Refining a nanobody against serine acetyltransferase

The target is serine acetyltransferase: MIKTKEELKYFLEEDRKELGVKRKYPRIFGDEIWKYEIILRHREYHQNQNTGVYHKIMKNIFSLLHHKMSVKLGIQISPNVCDAGLHINHYGLLIVSEKAKIGKNFNVHQGVNIGVNIDPDKAPVIGNNVFVGPGVKIYGDVVIADNIAIAAGSVVTKSFLEPNITIGGVPARILNKNKGNPFA

The starting nanobody, numbered sequentially along its chain, is: EVQVVESGGGLVQPGGSLRLSCAASGFSSSFSISRIGWYRQAPGNQHERVAIINSGGYTNYPDSVKGRFTISRDNAKNTGYLQMNSLKSEDTAVYYCATMIDSGSGFDGFYWGQGTQVTVSS

Here is the predicted structure of the unmutated complex.
């Protein structure tokens, strides 16, 4: 959760590094994913302040920008869901529940849904360094351990508590032990 | 079909050096390698990540090899490298390369090589 300017700098830098971007500022045209993440982090920072007219105004500005970019790119990620080092690979439909909790260096592709199921208060809890292939669906009260790789098109409806594995299928099962996300 | 092949393993004395290569092939020239990682496994142990490099050249190493191992990449040759210096007996393992290949069309995959043996002994 971003509460200080030093935390904001950290999140922005970790996001930039995970996206593999050496440039300091996004291009005027292009870099839409990076721009989306910058806007998201500023929204998080201002939204997490408890007081002050300045932060309320800036929250509203960044919330508007965040909404516009979300519609443009087809990406819906609520503030305070993803830890530092967010790596969104491609624009396209990507929807993450506001109630989800996702660790550092989350690597996610298009066509992914991460959300509640029957219980509207139970959303996935995802660890650090998880790789999510295109088209993956993760629903309900599930825990995904660190360094798991989730194969494209998988439907994850139960917890996987063993780190460093590959899971996949409909429904997801363990496909490979001891060979998780190689790029954590 | 995508293939990943490691090479450059062998027997070396403690304190010596080896350079491992990781060549990826079997994909369209319009595809690119977005990430390269090196892993090792000694008998009876789990896989240990020893280096990763992303498309921007950012690297990461565990403390066990930091300062001794250097990952690099040559994008024109679709090849990654692991320079291993100041080798110790505990570096003895099978070394595996993994690559993530970006198709540019929204389908990325990662591929493992078969491994190359590195033995550090007197």
């Amino acid at each position: 959760m971003i509460k200080t300017k030093e935390e904001l700098k950290y999140f922005l830098e970790e996001d930039r590094k995970e996206l593999g971007v050496k440039r300091k500022y996004p291009r005027i045209f292009g870099d839409e994913i990076w721009k989306y993440e910058i806007i998201l982090r500023h929204r998080e920072y201002h939204q997490n302040q408890n007081t002050g007219v300045y932060h309320k105004i800036m929250k509203n500005i960044f919330s508007l920008l965040h909404h516009k970019m979300s519609v443009k790119l087809g990406i819906q990620i609520s503030p305070n869901v993803c830890d530092a080092g967010l790596h969104i690979n491609h624009y396209g439909l990507l929807i993450v529940s506001e109630k989800a909790k996702i660790g550092k260096n989350f690597n996610v592709h298009q066509g992914v849904n991460i959300g509640v199921n029957i219980d509207p208060d139970k959303a996935p809890v995802i660890g650090n360094n998880v790789f999510v292939g295109p088209g993956v669906k993760i629903y309900g009260d599930v825990v995904i351990a660190d360094n798991i790789a989730i194969a494209a098109g998988s439907v994850v409806t139960k917890s996987f508590l063993e780190p460093n594995i590959t899971i996949g299928g409909v429904p997801a099962r363990i496909l490979n032990k001891n060979k998780g996300n190689p790029f954590a | 079909e995508v293939q990943v092949v490691e090479s450059g393993g062998g027997l070396v004395q403690p304190g010596g050096s080896l350079r491992l290569s990781c060549a990826a092939s079997g994909f369209s020239s319009s595809f690119s390698i977005s990430r390269i990682g090196w892993y090792r496994q000694a008998p009876g142990n789990q896989h240990e990540r020893v280096a990763i490099i992303n498309s921007g050249g950012y690297t990461n190493y565990p403390d066990s090899v930091k300062g001794r191992f250097t990952i690099s990449r040559d994008n024109a040759k679709n090849t990654g490298y692991l320079q291993m210096n100041s080798l110790k007996s505990e570096d003895t393992a099978v070394y595996y390369c993994a690559t993530m290949i970006d198709s540019g069309s929204g389908f990325d995959g990662f591929y493992w090589g078969q491994g190359t043996q590195v033995t550090v002994s007197s």

All structures and binding effects here are computed predictions, not measurements.

In the first round, the binder replacements Tyr58→Thr + Ala98→Phe + Phe107→Met seem to diminish predicted affinity sharply. In the starting design, Tyr58 of CDR2 lies against target Lys17, Gly20 and Val21 and hydrogen-bonds to Arg16, while Ala98 of CDR3 meets target Pro182 and Phe183. The variant cannot be placed reliably, so its contacts are unknown. Losing the ring at 58 or crowding position 98 could be responsible. The starting design remains the baseline.

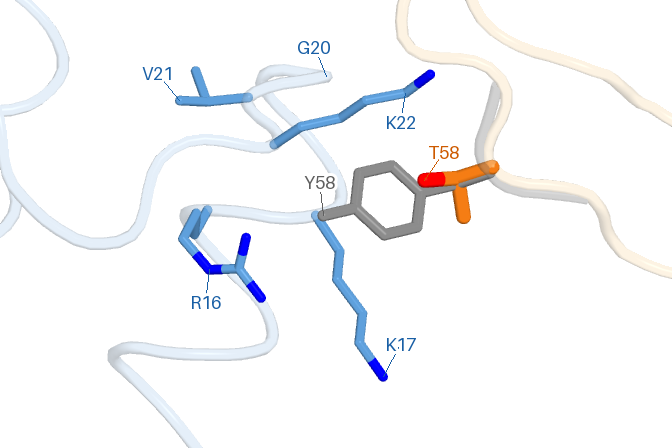
Tyr58→Thr is overlaid on the earlier pose, with the old side chain gray, the new one orange, and target residues including Arg16, Lys17 and Val21 blue. Dashes in these pictures mark polar contacts in a single prediction; some don't hold up in repeat predictions, and the text doesn't count them.

The predicted outcome of Ile36→Lys + Tyr58→Lys is a strongly destabilized complex. Binder Ile36, in CDR1, only grazes target Phe183. No dependable pose emerges, but lysine at 58 again removes the ring and would bring positive charge near target Arg16 and Lys17. Neither replacement is kept.

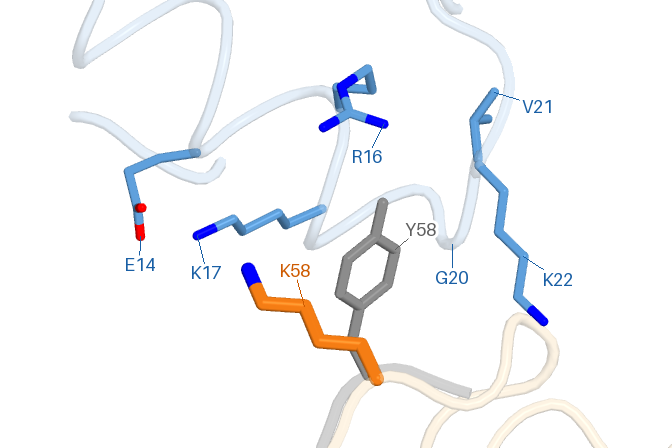
Tyr58→Lys is overlaid on the earlier pose beside target Arg16, Lys17 and Lys22.

With Asn54→Tyr + Thr99→Trp + Met100→Asn, binding is expected to be far looser than the baseline's. Asn54 of CDR2 ordinarily hydrogen-bonds to the backbone of target Lys17. In CDR3, Met100 rests on target Phe131 and Phe183, and Thr99 skims the latter. The new arrangement is uncertain, though added bulk or a shortened side chain at 100 could spoil the fit. The baseline stands.

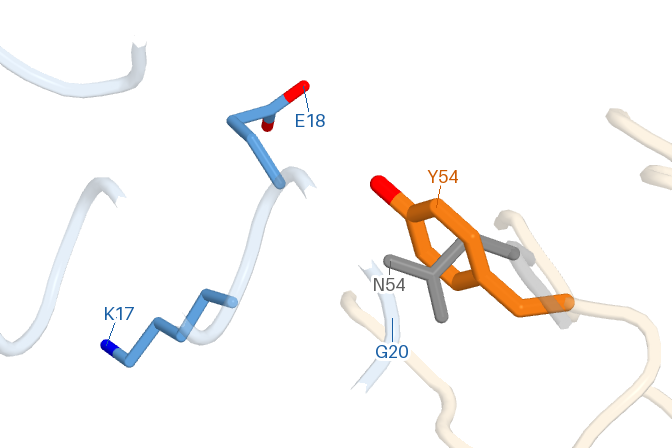
Asn54→Tyr is shown with target Lys17, Glu18 and Gly20.

For Arg35→Thr + Phe107→Ile, the computed verdict is strongly unfavorable. Arg35 of CDR1 forms a salt bridge with target Glu18, hydrogen-bonds to His87 and leans on Phe183, whereas binder Phe107 hardly reaches the target. The variant has no trustworthy pose and is dropped. The likelier cause is the threonine, which lacks arginine's reach and charge.

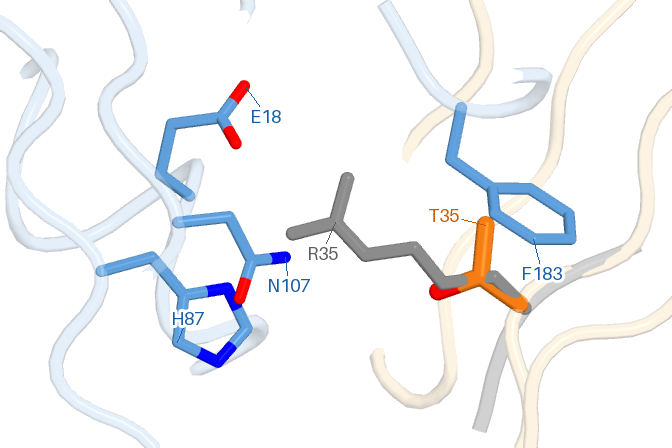
Arg35→Thr is overlaid on the earlier pose among target Glu18, His87 and Phe183.

Ile36→Met + Met100→Leu + Ser105→Ala leaves the nanobody about equally good in predicted binding. Leucine covers target Phe131 and Phe183 as Met100 does, binder position 36 still only brushes Phe183, and position 105 makes no lasting contact with either side chain. Such conservative exchanges appear tolerated, but they are not carried forward.

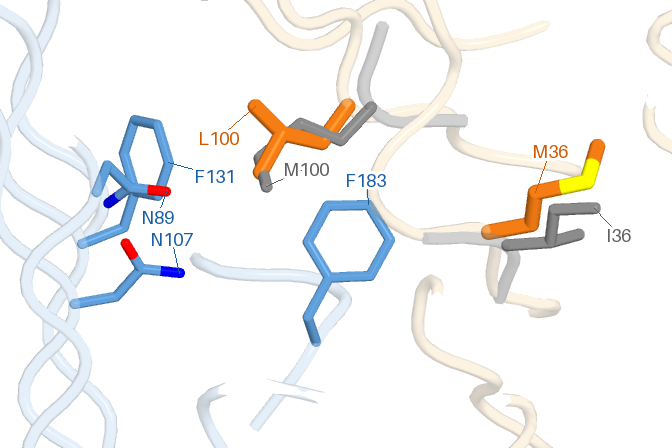
Met100→Leu and Ile36→Met are shown with target Asn107, Phe131 and Phe183.

Gly106→Glu + Phe110→Ile, both in CDR3, seems to enhance predicted affinity greatly. Isoleucine retains the ring's contacts with target Phe131, Pro182 and Phe183 while giving up Ala149. Binder position 106 loses its backbone hydrogen bond to target Gln110, and the glutamate only skims Pro134 and Ala152.

Elsewhere, binder Gly56 gains a backbone hydrogen bond with target Gly20, and binder Met100 reaches target Asn107, although a bond to target Asn178 and packing against Val21 disappear. A smaller hydrophobic residue may let the nanobody settle differently, but neither replacement can be credited alone. This variant becomes the baseline.

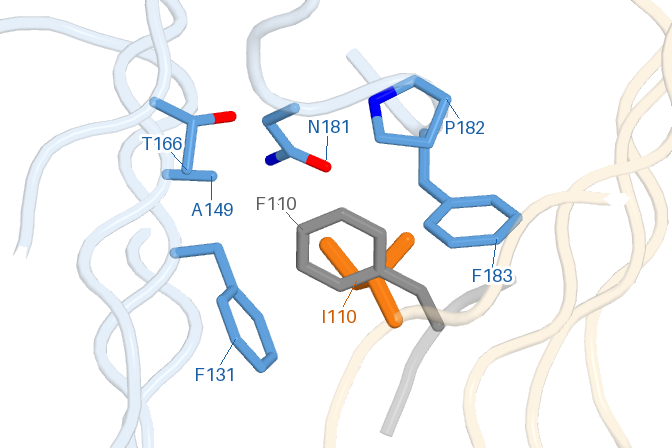
Phe110→Ile is shown with target Phe131, Ala149, Pro182 and Phe183.

The modelled outcome of Arg35→His + Gly56→Glu + Gly109→Ala is a much less stable complex. No convincing pose is found. Histidine probably cannot reproduce arginine's salt bridge to target Glu18, and a side chain at 56 may disturb the backbone bond to target Gly20. Binder Gly109 has only marginal contact to lose. The set is discarded.

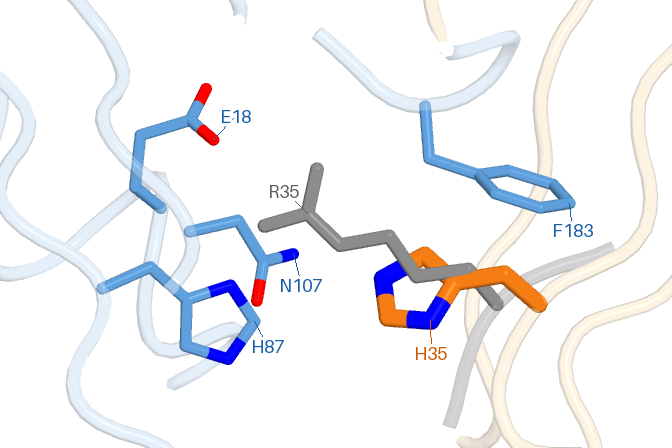
Arg35→His is shown with target Glu18, His87 and Phe183.

With Gly37→Ile + Asp102→Tyr, the binder is predicted to hold far more loosely than the baseline. Gly37 of CDR1 just reaches target Phe183, and Asp102 of CDR3 has no persistent partner. These contacts do not explain the result, and the variant's own cannot be assigned. Both replacements are left behind.

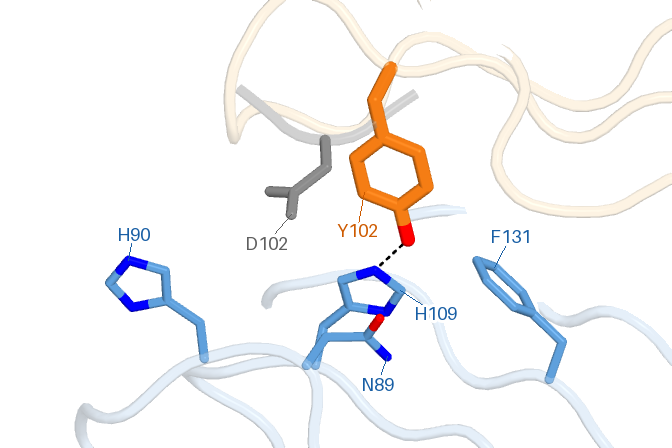
Asp102→Tyr is shown near target Asn89, His90 and His109.

Looking at Asn54→Gln + Ala98→Tyr + Asp108→Phe, the predicted verdict is heavily unfavorable. In the baseline, Asn54 bonds to the backbone of target Lys17, Ala98 sits against target Pro182, and Asp108 of CDR3 meets target His109 and Pro134. Every replacement is larger, so crowding is plausible, although there is no reliable pose to confirm it. The baseline is unchanged.

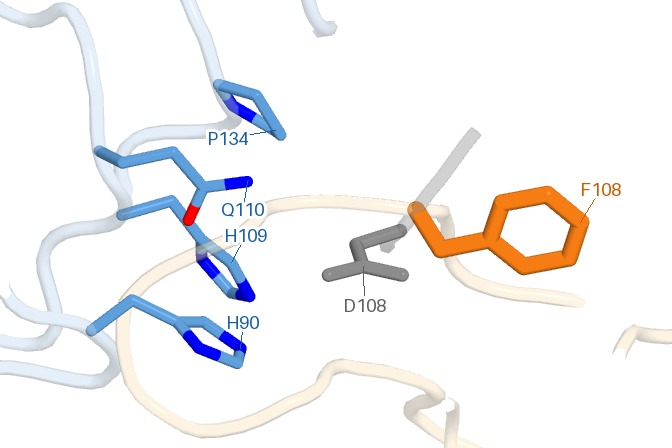
Asp108→Phe is overlaid on the earlier pose beside target His109, Gln110 and Pro134.

Met100→Gln + Gly104→Ile leaves a binder computed to be about as good as the baseline. Glutamine preserves the packing against target Phe131 and Phe183, and its amide hydrogen-bonds to Asn89 and Asn107. Binder Ile104 rests on target His90, which glycine only grazes, while binder Asp108 loses contact with target His109. New hydrogen bonds may merely repay the cost of taking a polar group out of water. The pair is not adopted.

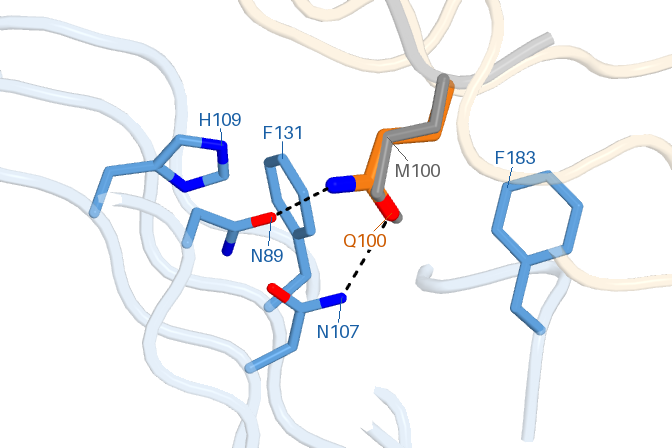
Met100→Gln is shown with target Asn89, Asn107, Phe131 and Phe183.

Ile36→Leu + Gly56→Ala + Asp108→Leu seems to reduce modelled affinity severely. Binder position 36 stays peripheral. Ala56 touches target Gly20 and Lys22 but lacks glycine's backbone hydrogen bond, and Leu108 lies against target Phe131 and Ala151 instead of His109 and Pro134. Binder Met100 also loses target Asn107. The new nonpolar contacts apparently fail to compensate, and the baseline holds.

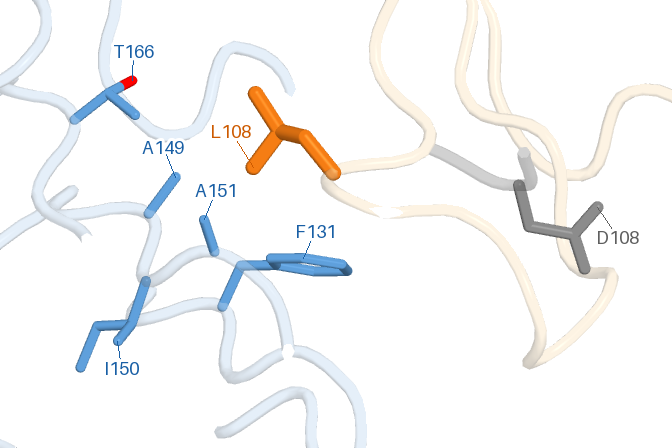
Asp108→Leu is shown near target Phe131, Ala149 and Ala151, with the old binder overlaid on the new pose.

The predicted outcome of Ile36→Phe + Tyr58→Trp + Asp102→Lys is a more stable complex. Tryptophan gives up tyrosine's hydrogen bonds but spreads across target Arg16, Lys17, Gly20, Val21 and Lys22, suggesting that this patch rewards a broad aromatic face. Lys102 hydrogen-bonds to the backbone of target Asn89, where aspartate has no steady partner. Binder Phe36 only brushes target Phe183, against which binder Ala98 now packs again. The contributions cannot be separated, and all three replacements enter the baseline.

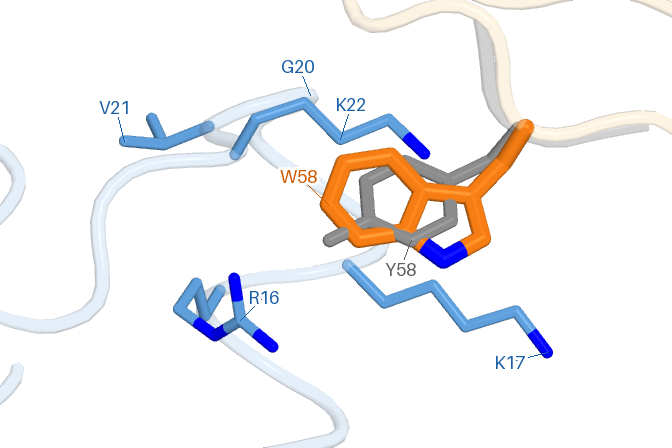
Tyr58→Trp is shown with target Arg16, Lys17, Gly20, Val21 and Lys22.

With Ile52→Leu + Ser55→Thr + Ile110→Trp, binding is expected to be much looser than in the new baseline. In CDR2, Leu52 keeps the contact with target Phe183, and position 55 remains marginal. Trp110 adds target Ala149 to isoleucine's partners, as the original phenylalanine does, yet binder Trp58 loses target Arg16, Val21 and Lys22. Bulk at 110 may shift the binder at the expense of a distant patch. None is retained.

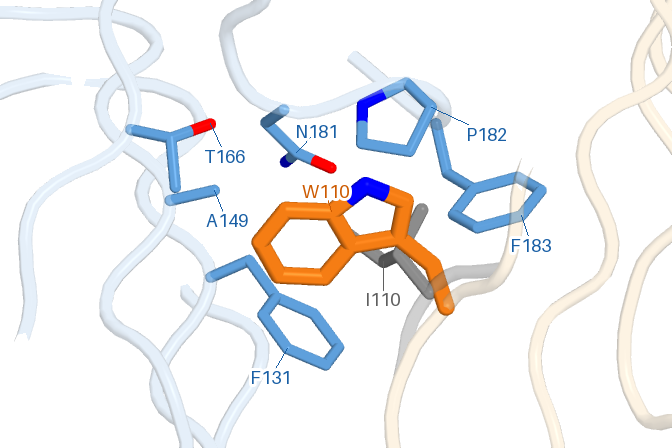
Ile110→Trp is shown with target Phe131, Ala149, Pro182 and Phe183.

For Thr99→Gln + Asp108→Thr + Gly109→Met, the computed verdict is very unfavorable. Thr108 keeps target His109 but loses aspartate's contact with Pro134 and the hydrogen bond it makes to Gln110 in this baseline. Binder Gln99 still only grazes the target, and Met109 finds no lasting partner. Hydrogen bonds from binder Tyr39 and Gly56 to the target backbone also vanish, suggesting a wider disturbance that new contacts with target Asn178 do not offset. The baseline stays.

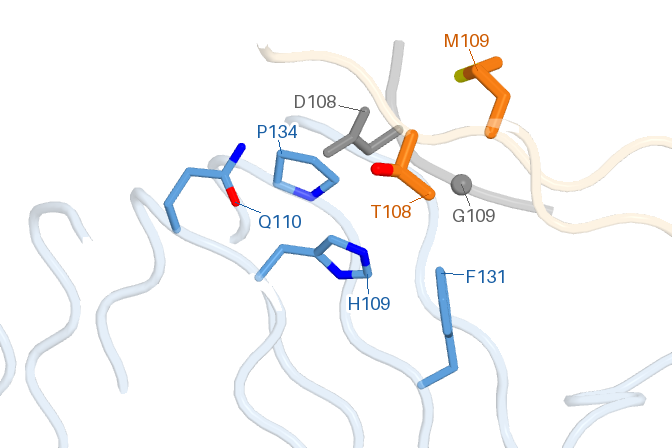
Asp108→Thr and Gly109→Met are shown with target His109, Gln110, Phe131 and Pro134.

Gly56→Asn + Met100→Gly + Gly104→Asp leaves a far weaker binder by prediction. Its placement is unresolved, but glycine at 100 has no side chain to cover target Asn107, Phe131 and Phe183, and Asn56 may upset the backbone pairing with target Gly20. Binder Gly104 makes only glancing contact beforehand. These replacements are set aside.

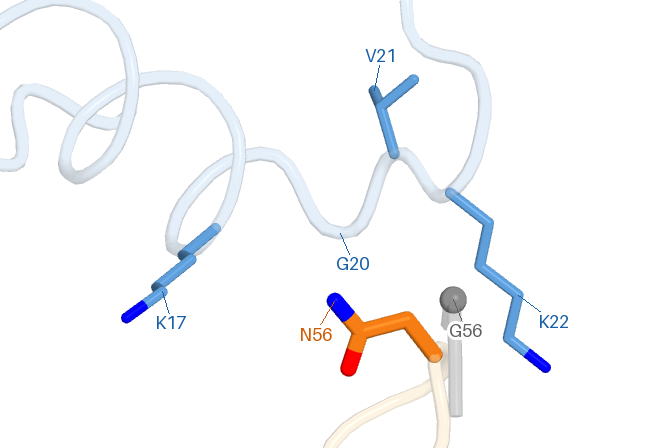
Gly56→Asn is shown with target Lys17, Gly20 and Lys22.

Gly57→Tyr + Met100→Leu + Ile110→Val seems to lower predicted affinity greatly, and no credible pose results. Leucine at 100 is tolerated in an earlier round, so suspicion falls more on its companions. Tyrosine adds bulk where Gly57 of CDR2 skirts target Lys22, and valine may be too short to fill isoleucine's place against target Phe131, Pro182 and Phe183. The baseline is retained.

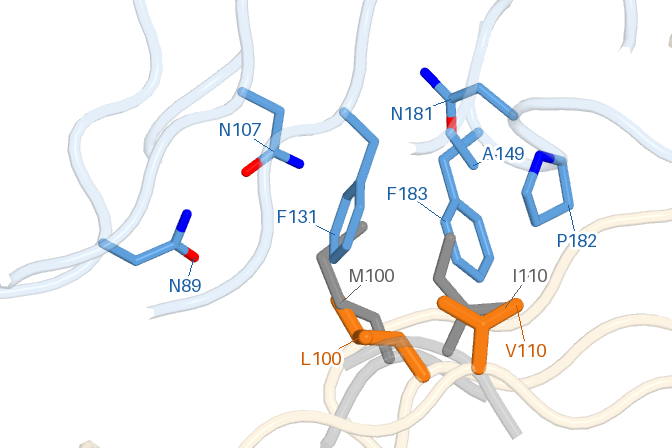
Ile110→Val and Met100→Leu are shown with target Asn107, Phe131, Pro182 and Phe183.

The best design overall carries Ile36→Phe + Tyr58→Trp + Asp102→Lys + Gly106→Glu + Phe110→Ile. It is predicted to bind far better than the start, with moderate confidence in the modelled interface.

Its sequence is: EVQVVESGGGLVQPGGSLRLSCAASGFSSSFSISRFGWYRQAPGNQHERVAIINSGGWTNYPDSVKGRFTISRDNAKNTGYLQMNSLKSEDTAVYYCATMIKSGSEFDGIYWGQGTQVTVSS

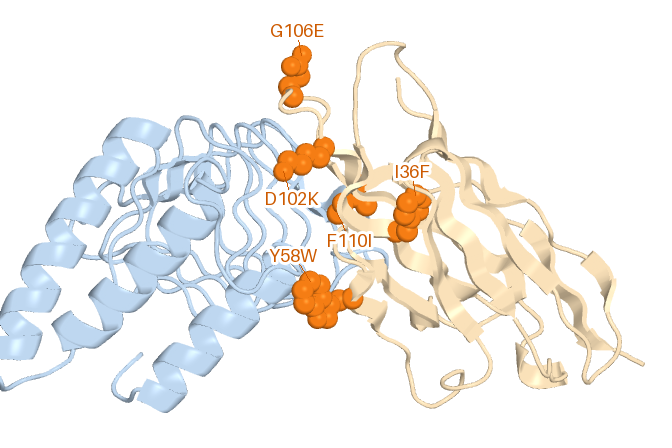
The whole final complex shows the target in pale blue, the binder in pale orange, and side chains that differ from the start as orange spheres.

The predictions favor a binder that covers target Phe131, Pro182 and Phe183 with closely fitted, mostly nonpolar side chains. On the binder, that means isoleucine at 52 and 110, a small alanine at 98, and methionine at 100, where leucine or glutamine can also serve. Framework Tyr39 and Trp112, never varied, complete this patch. Along the target stretch from Arg16 to Lys22, the favored binder residues are Arg35 for its salt bridge, Asn54 and Gly56 for hydrogen bonds to the backbone, and a broad aromatic ring at 58. In CDR3, Asp108 engages target His109, Gln110 and Pro134, and Lys102 reaches target Asn89, while the role of binder Glu106 remains unclear.

Because the replacements come in groups, the warnings are inferences. The predictions disfavor shortening binder Arg35, adding a side chain at 56, removing the ring at 58, enlarging 54 or 98, trimming 100 to asparagine or glycine, replacing Asp108, and putting either tryptophan or valine at 110.